# Fitting a nanobody to an aromatic patch on a sulfurtransferase

A phenylalanine projects from a helix of the sulfurtransferase of Candidatus Westeberhardia cardiocondylae, and four side chains of the starting nanobody gather around it. This 114-residue binder is altered here one substitution at a time, with each variant compared against the parent sequence, the best design up to that round. All structures and changes in binding are computational predictions, not measurements.

Target sequence: MKSIKNVSVDSDGYLNNIFDWNKNIAIEIANCEGITLSEEHWKIINFFRSFYFHFNTLPSFRILVNKMLKEFENKKCNSCYLFYLFPGGPMKQAVKISGLPKQERCL

Starting nanobody: DVQLQESGGGLVQAGGSLRLSCAASGSVDSFWAMGWWRQAPGKEREFVARISNAGNTVLADSVKGRFTISIDSAENTLALQMNRLKPEDTAVYYCFAIDWSNYWGQGTQVTVSS

Folding the sequences together gives this model.
């Protein structure tokens, strides 16, 4: 079983190899970010990883918000709720927890 | 638990071709991606190619134009077609698959003689 101690990370804690990722790694990264992963977090993580492998790029913030509107079926689907889930920045923290390459800019 | 089994490795002359296959015990369509890494003697493992379950591919610069990766959903296999092989392509080739976990094969040896 892989843990963050046994995989390569950069100085900011991003995985260097996206193929080392698993659920335990995601939980460990989230804990370092002060986040306890909920079912809603896991749906967002699934979206980020599925999108990345399908399109070879990260989703934009607008794409993420639109996905939330479709996925959650309730009135929580706005940008404020994303910051509630990811207080340090939804694009930054979700990418890191999903084990995907660091986004250089743009949000 | 997913098991991956490579086949098709062997010895080939420079300029030749070889086709690697990887059989998966789980559905190849259920992974976010499958692909190949290789490790040459005395070197770190290096990425070769990957393919998403929707058919989008990424190849390492060193193999672009020579290697093709594909999934055959009917056969439930991943394939790597290697053309115009060079001695530098000599390595153990590992199949991988990824979803919520990582899965690796045992590797298959490819040797390209000059």
């Amino acid at each position: 079983m892989k843990s963050i101690k046994n995989v390569s990370v950069d100085s900011d804690g991003y995985l260097n190899n996206i193929f080392d990722w698993n659920k335990n790694i995601a939980i460990e990264i989230a804990n370092c970010e002060g986040i306890t992963l909920s079912e809603e977090h896991w749906k967002i993580i699934n979206f980020f990883r599925s999108f990345y492998f399908h399109f070879n790029t990260l989703p934009s913030f607008r794409i993420l918000v639109n996905k939330m509107l479709k996925e959650f079926e309730n009135k929580k689907c706005n940008s404020c709720y994303l910051f509630y889930l990811f207080p340090g920045g939804p694009m930054k923290q979700a990418v890191k927890i999903s084990g995907l390459p660091k986004q250089e800019r743009c949000l | 638990d997913v098991q991956l089994q490579e086949s098709g490795g062997g010895l080939v002359q420079a300029g030749g071709s070889l086709r690697l296959s990887c059989a998966a015990s789980g559905s190849v369509d259920s992974f976010w991606a499958m692909g190949w890494w290789r490790q040459a003697p005395g070197k770190e493992r290096e990425f070769v190619a990957r393919i998403s379950n929707a058919g989008n591919t990424v190849l390492a610069d060193s193999v672009k134009g020579r290697f093709t990766i594909s999934i055959d959903s009917a056969e439930n296999t991943l394939a790597l077609q290697m053309n115009r092989l060079k001695p530098e392509d000599t390595a153990v080739y590992y199949c991988f698959a990824i979803d919520w976990s990582n899965y690796w094969g045992q590797g298959t040896q490819v040797t390209v003689s000059s």

Residues are numbered sequentially along each chain, not by an antibody scheme. The central phenylalanine is the target's Phe53, contacted by the binder's Trp32 and Ala33 in CDR1, Arg50 in CDR2 and Ile98 in CDR3. CDR2 also reaches the target's His54 and Asn56, while CDR3 lies along its Phe19, Trp21 and Lys23.

## 1. Arg50→Val

The binder's Arg50 rests against the target's Phe53 and hydrogen-bonds to its Asn56. With valine in its place, predicted affinity falls sharply. No reliable pose emerges, so the new contacts are unknown, but a short, nonpolar side chain probably lacks the reach and cannot supply the hydrogen bond.

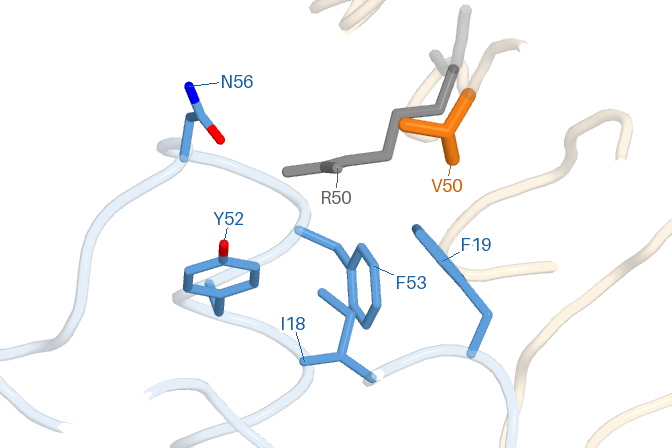
Arg50→Val near the target's Phe19, Phe53 and Asn56, with the old side chain in gray, the new one in orange and target residues in blue. The close-ups each come from a single predicted structure, whose polar contacts are dashed; the text follows the consensus of the predictions, so the two can differ.

## 2. Arg50→Ala

Alanine next replaces the same arginine, which spans the target's Phe53 and Asn56. Again there is a large fall in predicted affinity, and the binder cannot be placed with confidence. A lone methyl group presumably leaves both target residues without their partner.

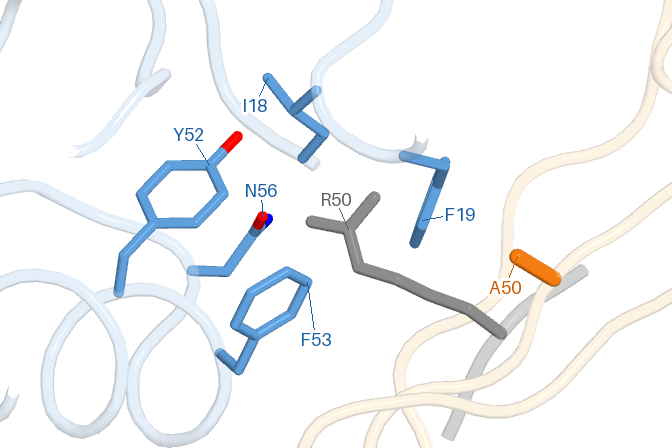
Arg50→Ala beside the target's Phe19, Phe53 and Asn56.

## 3. Trp32→Gly

In CDR1, Trp32 lies across the target's Trp21, Asn46, Arg49, Ser50 and Phe53, and hydrogen-bonds to Ser50. Changing it to glycine leaves predicted affinity about level, and the parent sequence stays. The binder, however, adopts a different pose, with Gly32 grazing the target's Phe47, Ile63 and Lys67. The result therefore does not show that the original interface can spare the tryptophan.

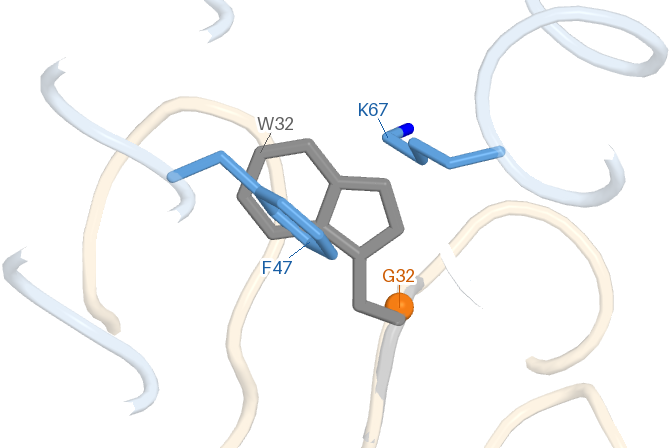
Trp32→Gly with the target's Phe47 and Lys67, the old binder superimposed on the new pose.

## 4. Arg50→His

Histidine offers a small polar ring in place of the arginine that meets the target's Phe53 and Asn56. Predicted affinity falls, though less than with valine or alanine, and the pose remains uncertain. The ring may restore some bulk while still being too short to serve both target residues.

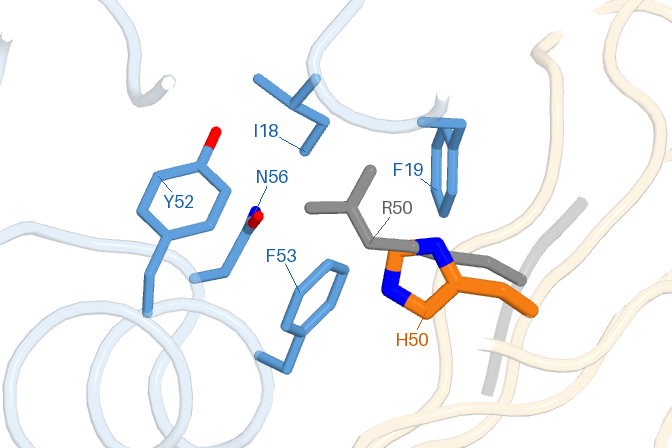
Arg50→His shown with the target's Phe19, Phe53 and Asn56.

## 5. Arg50→Tyr

Tyrosine now takes over the position facing the target's Phe53 and Asn56. Predicted affinity rises, and this variant becomes the parent sequence. Tyr50 keeps both interactions and adds packing against the target's Phe19. Nearby, the binder's Ser52 settles against Phe53, and the binder's Asn56 gains a hydrogen bond to that residue's backbone. The position seems to need a long side chain with a polar tip, and an aromatic ring may suit two phenylalanines better than a charged group does.

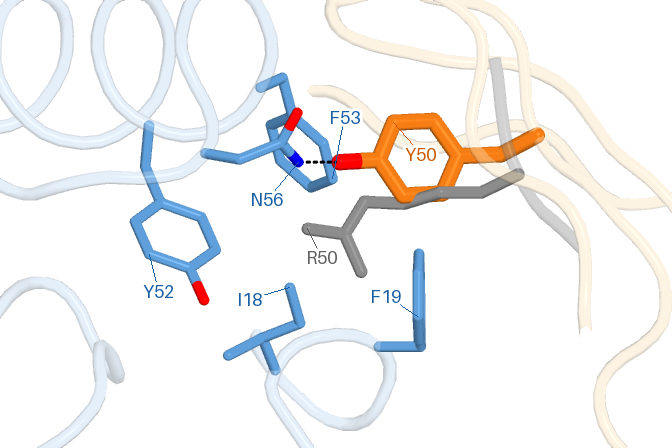
Arg50→Tyr among the target's Phe19, Phe53 and Asn56.

## 6. Asn56→Arg

The binder's Asn56, in CDR2, touches the target's His54 and hydrogen-bonds to the backbone of Phe53 and His54, as well as to the target's own Asn56. Substituting arginine makes predicted affinity fall steeply. Arg56 leans on the target's His54 and Phe55 but forms none of those bonds, probably because its polar end extends too far.

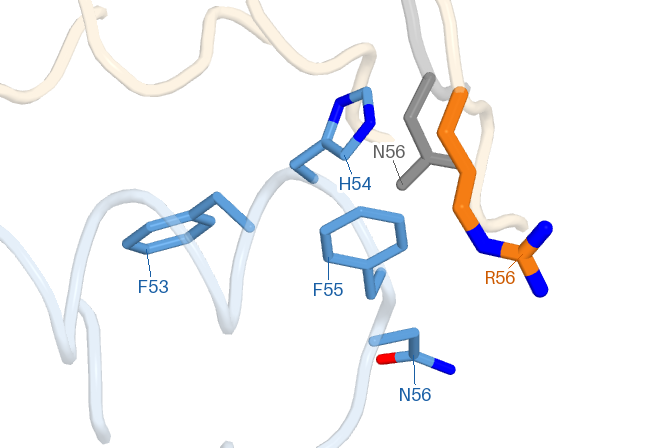
Asn56→Arg in the binder, with the target's Phe53, His54, Phe55 and Asn56.

## 7. Trp32→Leu

Leucine replaces Trp32, which in the present parent sequence covers the target's Trp21, Arg49 and Phe53 and hydrogen-bonds to Asn46 and Ser50. The fall in predicted affinity is large, and no dependable pose is found. Hydrophobicity alone appears insufficient to hold the original arrangement, since leucine has neither the broad face nor the ring NH of tryptophan.

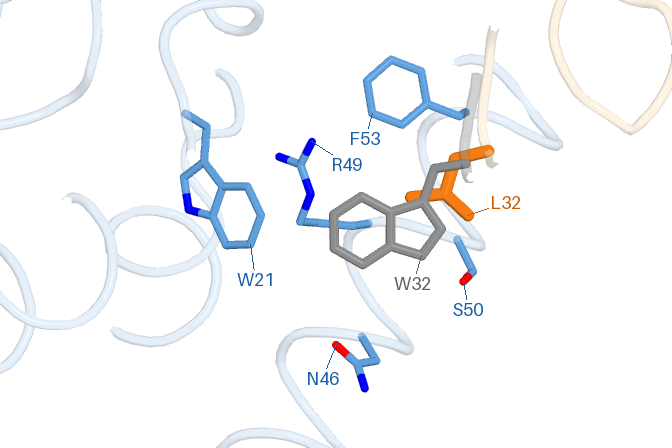
Trp32→Leu beside the target's Trp21, Asn46, Arg49, Ser50 and Phe53.

## 8. Trp100→Val

Trp100 of CDR3 nestles among the target's Trp21, Lys23, Trp42 and Asn46, and its backbone hydrogen-bonds to that of Lys23. Exchanging it for valine, the design suffers a heavy fall in predicted affinity. Val100 reaches only Asn46, and the binder's Trp32 loses its packing on Trp21 and Phe53 and its bond to Asn46. A new salt bridge from the binder's Arg45 to the target's Asp20 does not compensate. The large ring likely both fills its own site and steadies CDR1.

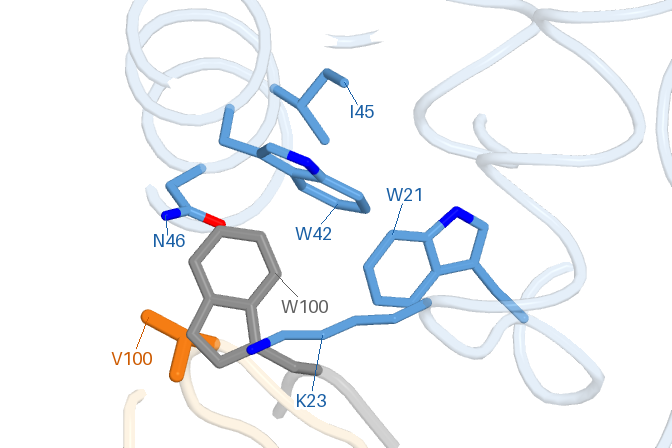
Trp100→Val with the target's Trp21, Lys23, Trp42 and Asn46.

## 9. Asn53→Ile

The binder's Asn53, in CDR2, makes a hydrogen bond to the target's His54 in this parent sequence. When it becomes isoleucine, predicted affinity falls a long way. Ile53 still touches the histidine but cannot bond to it, which suggests a need for polarity here, although one lost bond may not account for so large an effect.

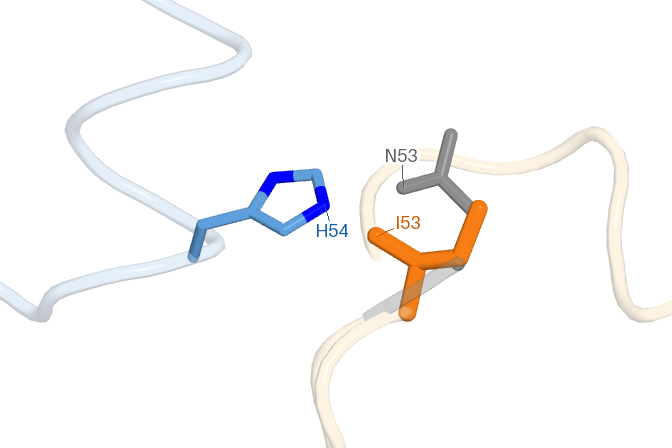
Asn53→Ile in the binder, next to the target's His54.

## 10. Ser101→Tyr

Ser101 of CDR3 only brushes the target's Asn22. Tyrosine at this position brings a rise in predicted affinity and is carried forward. Its ring lies against the target's Met1, Asn22 and Lys23, apparently extending the interface over surface that serine is too small to cover.

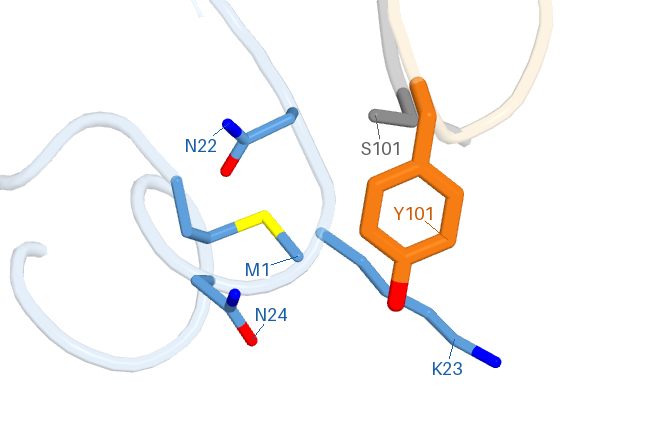
Ser101→Tyr alongside the target's Met1, Asn22, Lys23 and Asn24.

## 11. Asn56→Tyr

Tyrosine is tried in place of the binder's Asn56, which bonds to the target's Asn56 and to the backbone of Phe53 and His54. Predicted affinity falls markedly. Tyr56 contacts His54 and still bonds to the target's Asn56, but both backbone bonds vanish, as does the hydrogen bond from the binder's Tyr50. As with arginine, a large side chain seems unable to present a polar group to the nearby backbone.

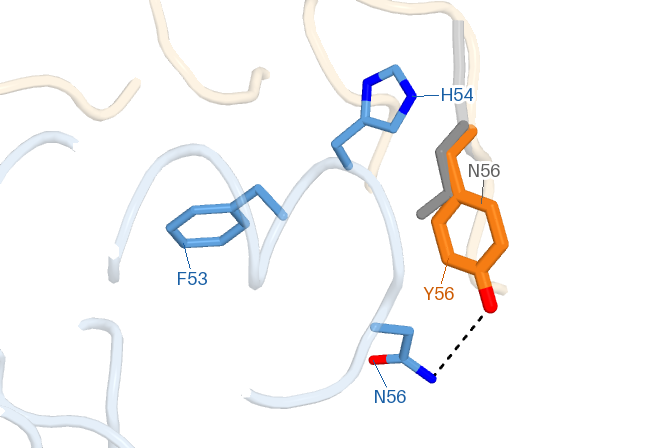
Asn56→Tyr in the binder, facing the target's Phe53, His54 and Asn56.

## 12. Ile98→Tyr

Ile98 of CDR3 sits against the target's Phe19 and Phe53. With tyrosine there, predicted affinity falls. Tyr98 nevertheless keeps both contacts, packs and bonds with the target's Arg49, and bonds to the backbone of Ile18 and Trp21, while the binder's Asn102 loses its bond to the Trp21 backbone. The contacts alone do not explain the outcome; the larger ring may crowd an already well-fitted spot.

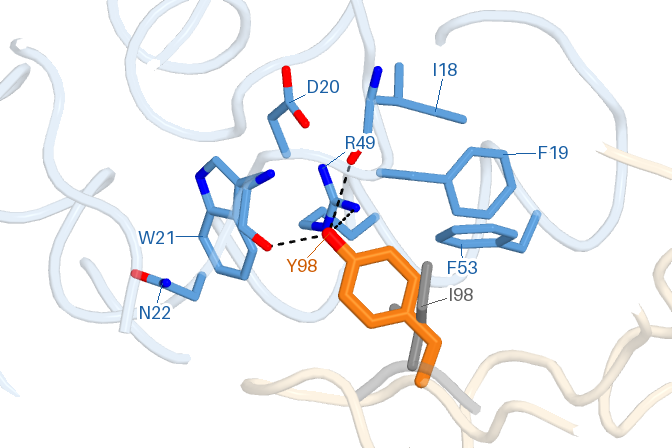
Ile98→Tyr surrounded by the target's Ile18, Phe19, Trp21, Arg49 and Phe53.

## 13. Asn56→Thr

Threonine, small and polar, replaces the binder's Asn56 and its bonds to the target's Phe53, His54 and Asn56. This gives a fall in predicted affinity, milder than with arginine or tyrosine. Thr56 keeps the packing and backbone bond to His54 but loses the other two bonds, and the binder's Tyr101 slips off the target's Asn22. Across these variants, the outcome appears to follow how much backbone bonding survives.

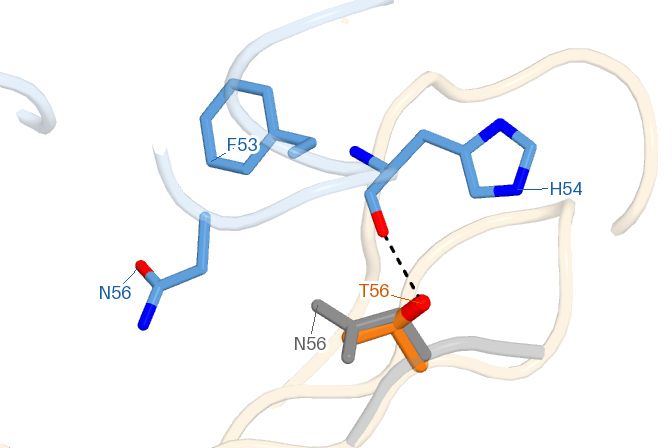
Asn56→Thr in the binder, with the target's Phe53, His54 and Asn56.

## 14. Asp99→Ser

Asp99 of CDR3 has only a glancing contact with the target's Trp21. On substitution with serine, predicted affinity rises, making this the new parent sequence. Ser99 is just as peripheral, but the binder's Tyr101 gains a hydrogen bond to the target's Asn24. The benefit is probably indirect, perhaps because removing the charge lets the loop settle differently.

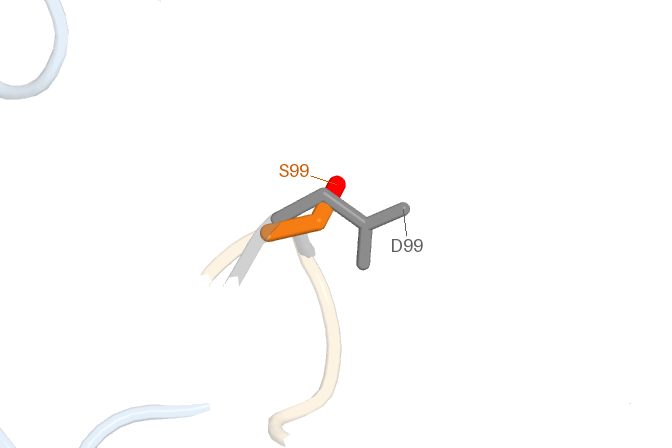
Asp99→Ser, with no target residue close enough to be drawn.

## 15. Trp32→Phe

Phenylalanine offers a single aromatic ring in place of Trp32, which stretches from the target's Trp21 to Phe53 and bonds to Asn46 and Ser50. Predicted affinity falls substantially. Phe32 still covers Asn46, Arg49, Ser50 and Phe53, but misses Trp21 and makes neither hydrogen bond. This pose seems to depend on the full indole; glycine avoids a penalty only with the binder docked differently.

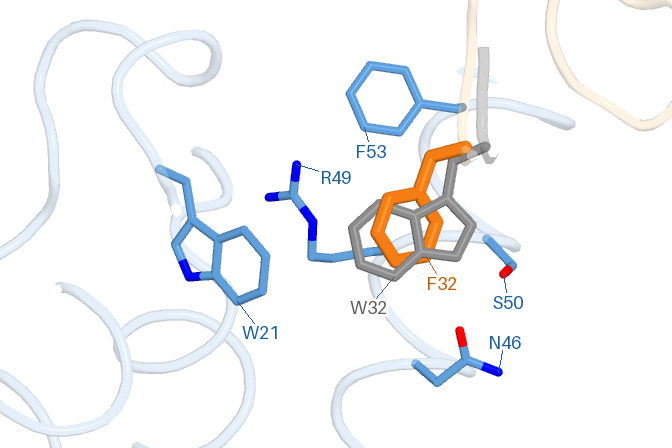
Trp32→Phe against the target's Trp21, Asn46, Arg49, Ser50 and Phe53.

## 16. Ala54→Gly

The binder's Ala54, in CDR2, rests on the target's His54. Trimming it to glycine leaves predicted affinity essentially unchanged, and alanine is retained. Gly54 hardly reaches the histidine, so the methyl contact probably contributes little.

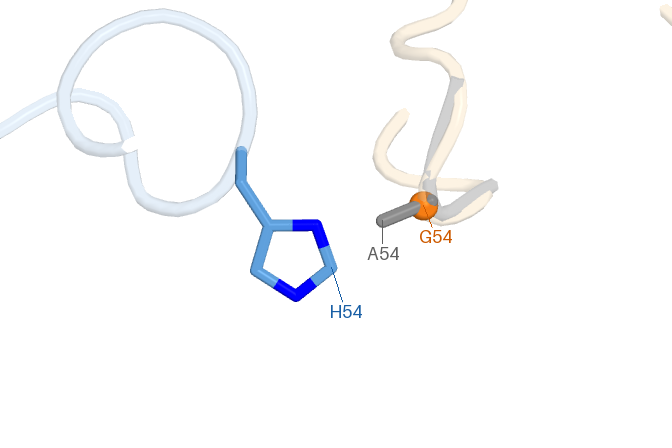
Ala54→Gly in the binder, beside the target's His54.

## 17. Gly55→Lys

The binder's Gly55, also in CDR2, has no persistent contact with the target. Predicted affinity holds steady with lysine, and the parent sequence is kept. Lys55 finds no lasting partner either, and presumably points into solvent.

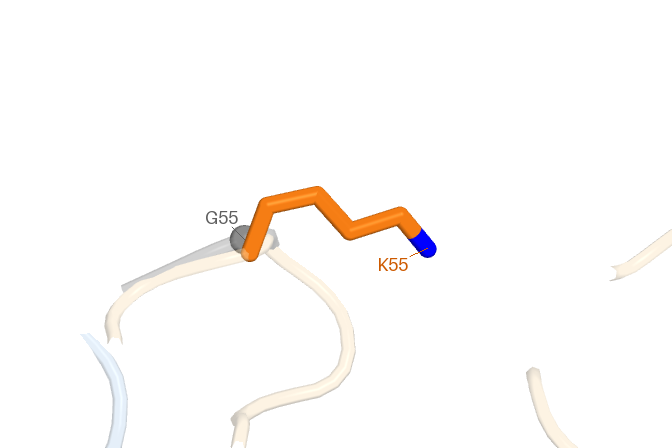
Gly55→Lys in the binder, with no target residue near enough to appear.

## 18. Phe96→Ile

Phe96, at the base of CDR3, lies against the target's Phe19. Isoleucine produces no clear shift in predicted affinity and is not adopted. Ile96 loses the contact, which may matter little because other binder residues, including Trp37 and Ile98, also cover Phe19.

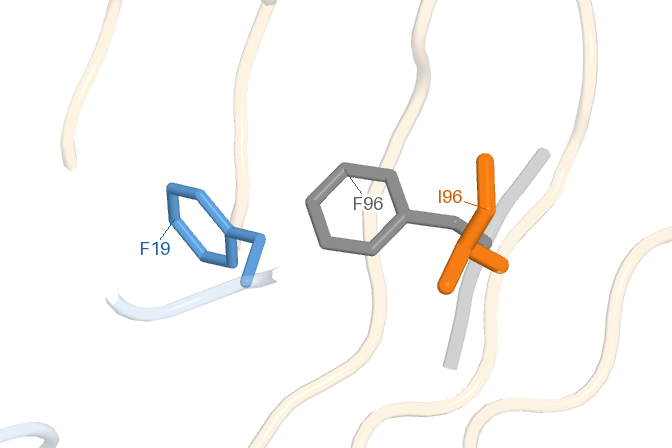
Phe96→Ile near the target's Phe19.

## The resulting design

The best design carries Arg50→Tyr, Asp99→Ser and Ser101→Tyr. Its predicted affinity is far above that of the starting nanobody, and its interface is modelled with confidence.

Final nanobody: DVQLQESGGGLVQAGGSLRLSCAASGSVDSFWAMGWWRQAPGKEREFVAYISNAGNTVLADSVKGRFTISIDSAENTLALQMNRLKPEDTAVYYCFAISWYNYWGQGTQVTVSS

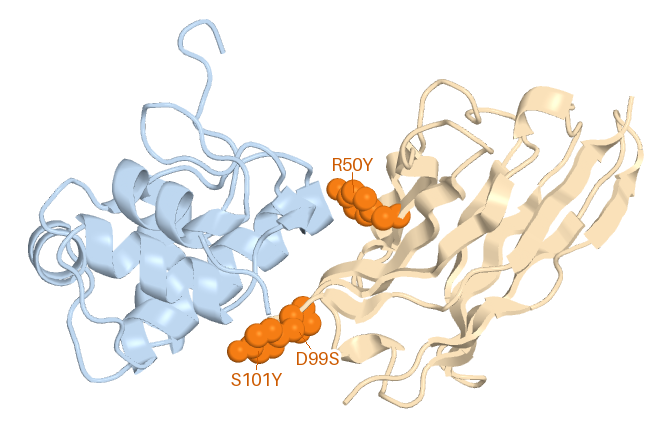
The whole final complex, with the target in pale blue, the binder in pale orange and the side chains that differ from the start as orange spheres.

## What this target wants from a binder

The predictions favor large aromatic residues at binder positions 32, 50 and 100. In this pose, tryptophan at 32 covers the target from Trp21 to Phe53 while bonding to Asn46 and Ser50, and tryptophan at 100 fills the space among Trp21, Lys23, Trp42 and Asn46. Position 50 does best with tyrosine, whose ring meets the target's Phe53 and whose hydroxyl can reach its Asn56.

Around this core, the predictions favor asparagine at binder positions 53 and 56, where compact amides can bond to the target's His54 and the adjoining backbone. In CDR3 they prefer isoleucine to tyrosine at 98, serine to aspartate at 99, and tyrosine at 101 to cover the target's Asn22, Lys23 and Asn24. Binder positions 54, 55 and 96 each tolerate the one substitution tried.

The changes to avoid are smaller hydrophobic stand-ins for either tryptophan, short side chains at 50, a nonpolar residue at 53 and bulky ones at 56. Extra contacts are no guarantee of higher predicted affinity, particularly when they come at the expense of existing hydrogen bonds to the target's backbone.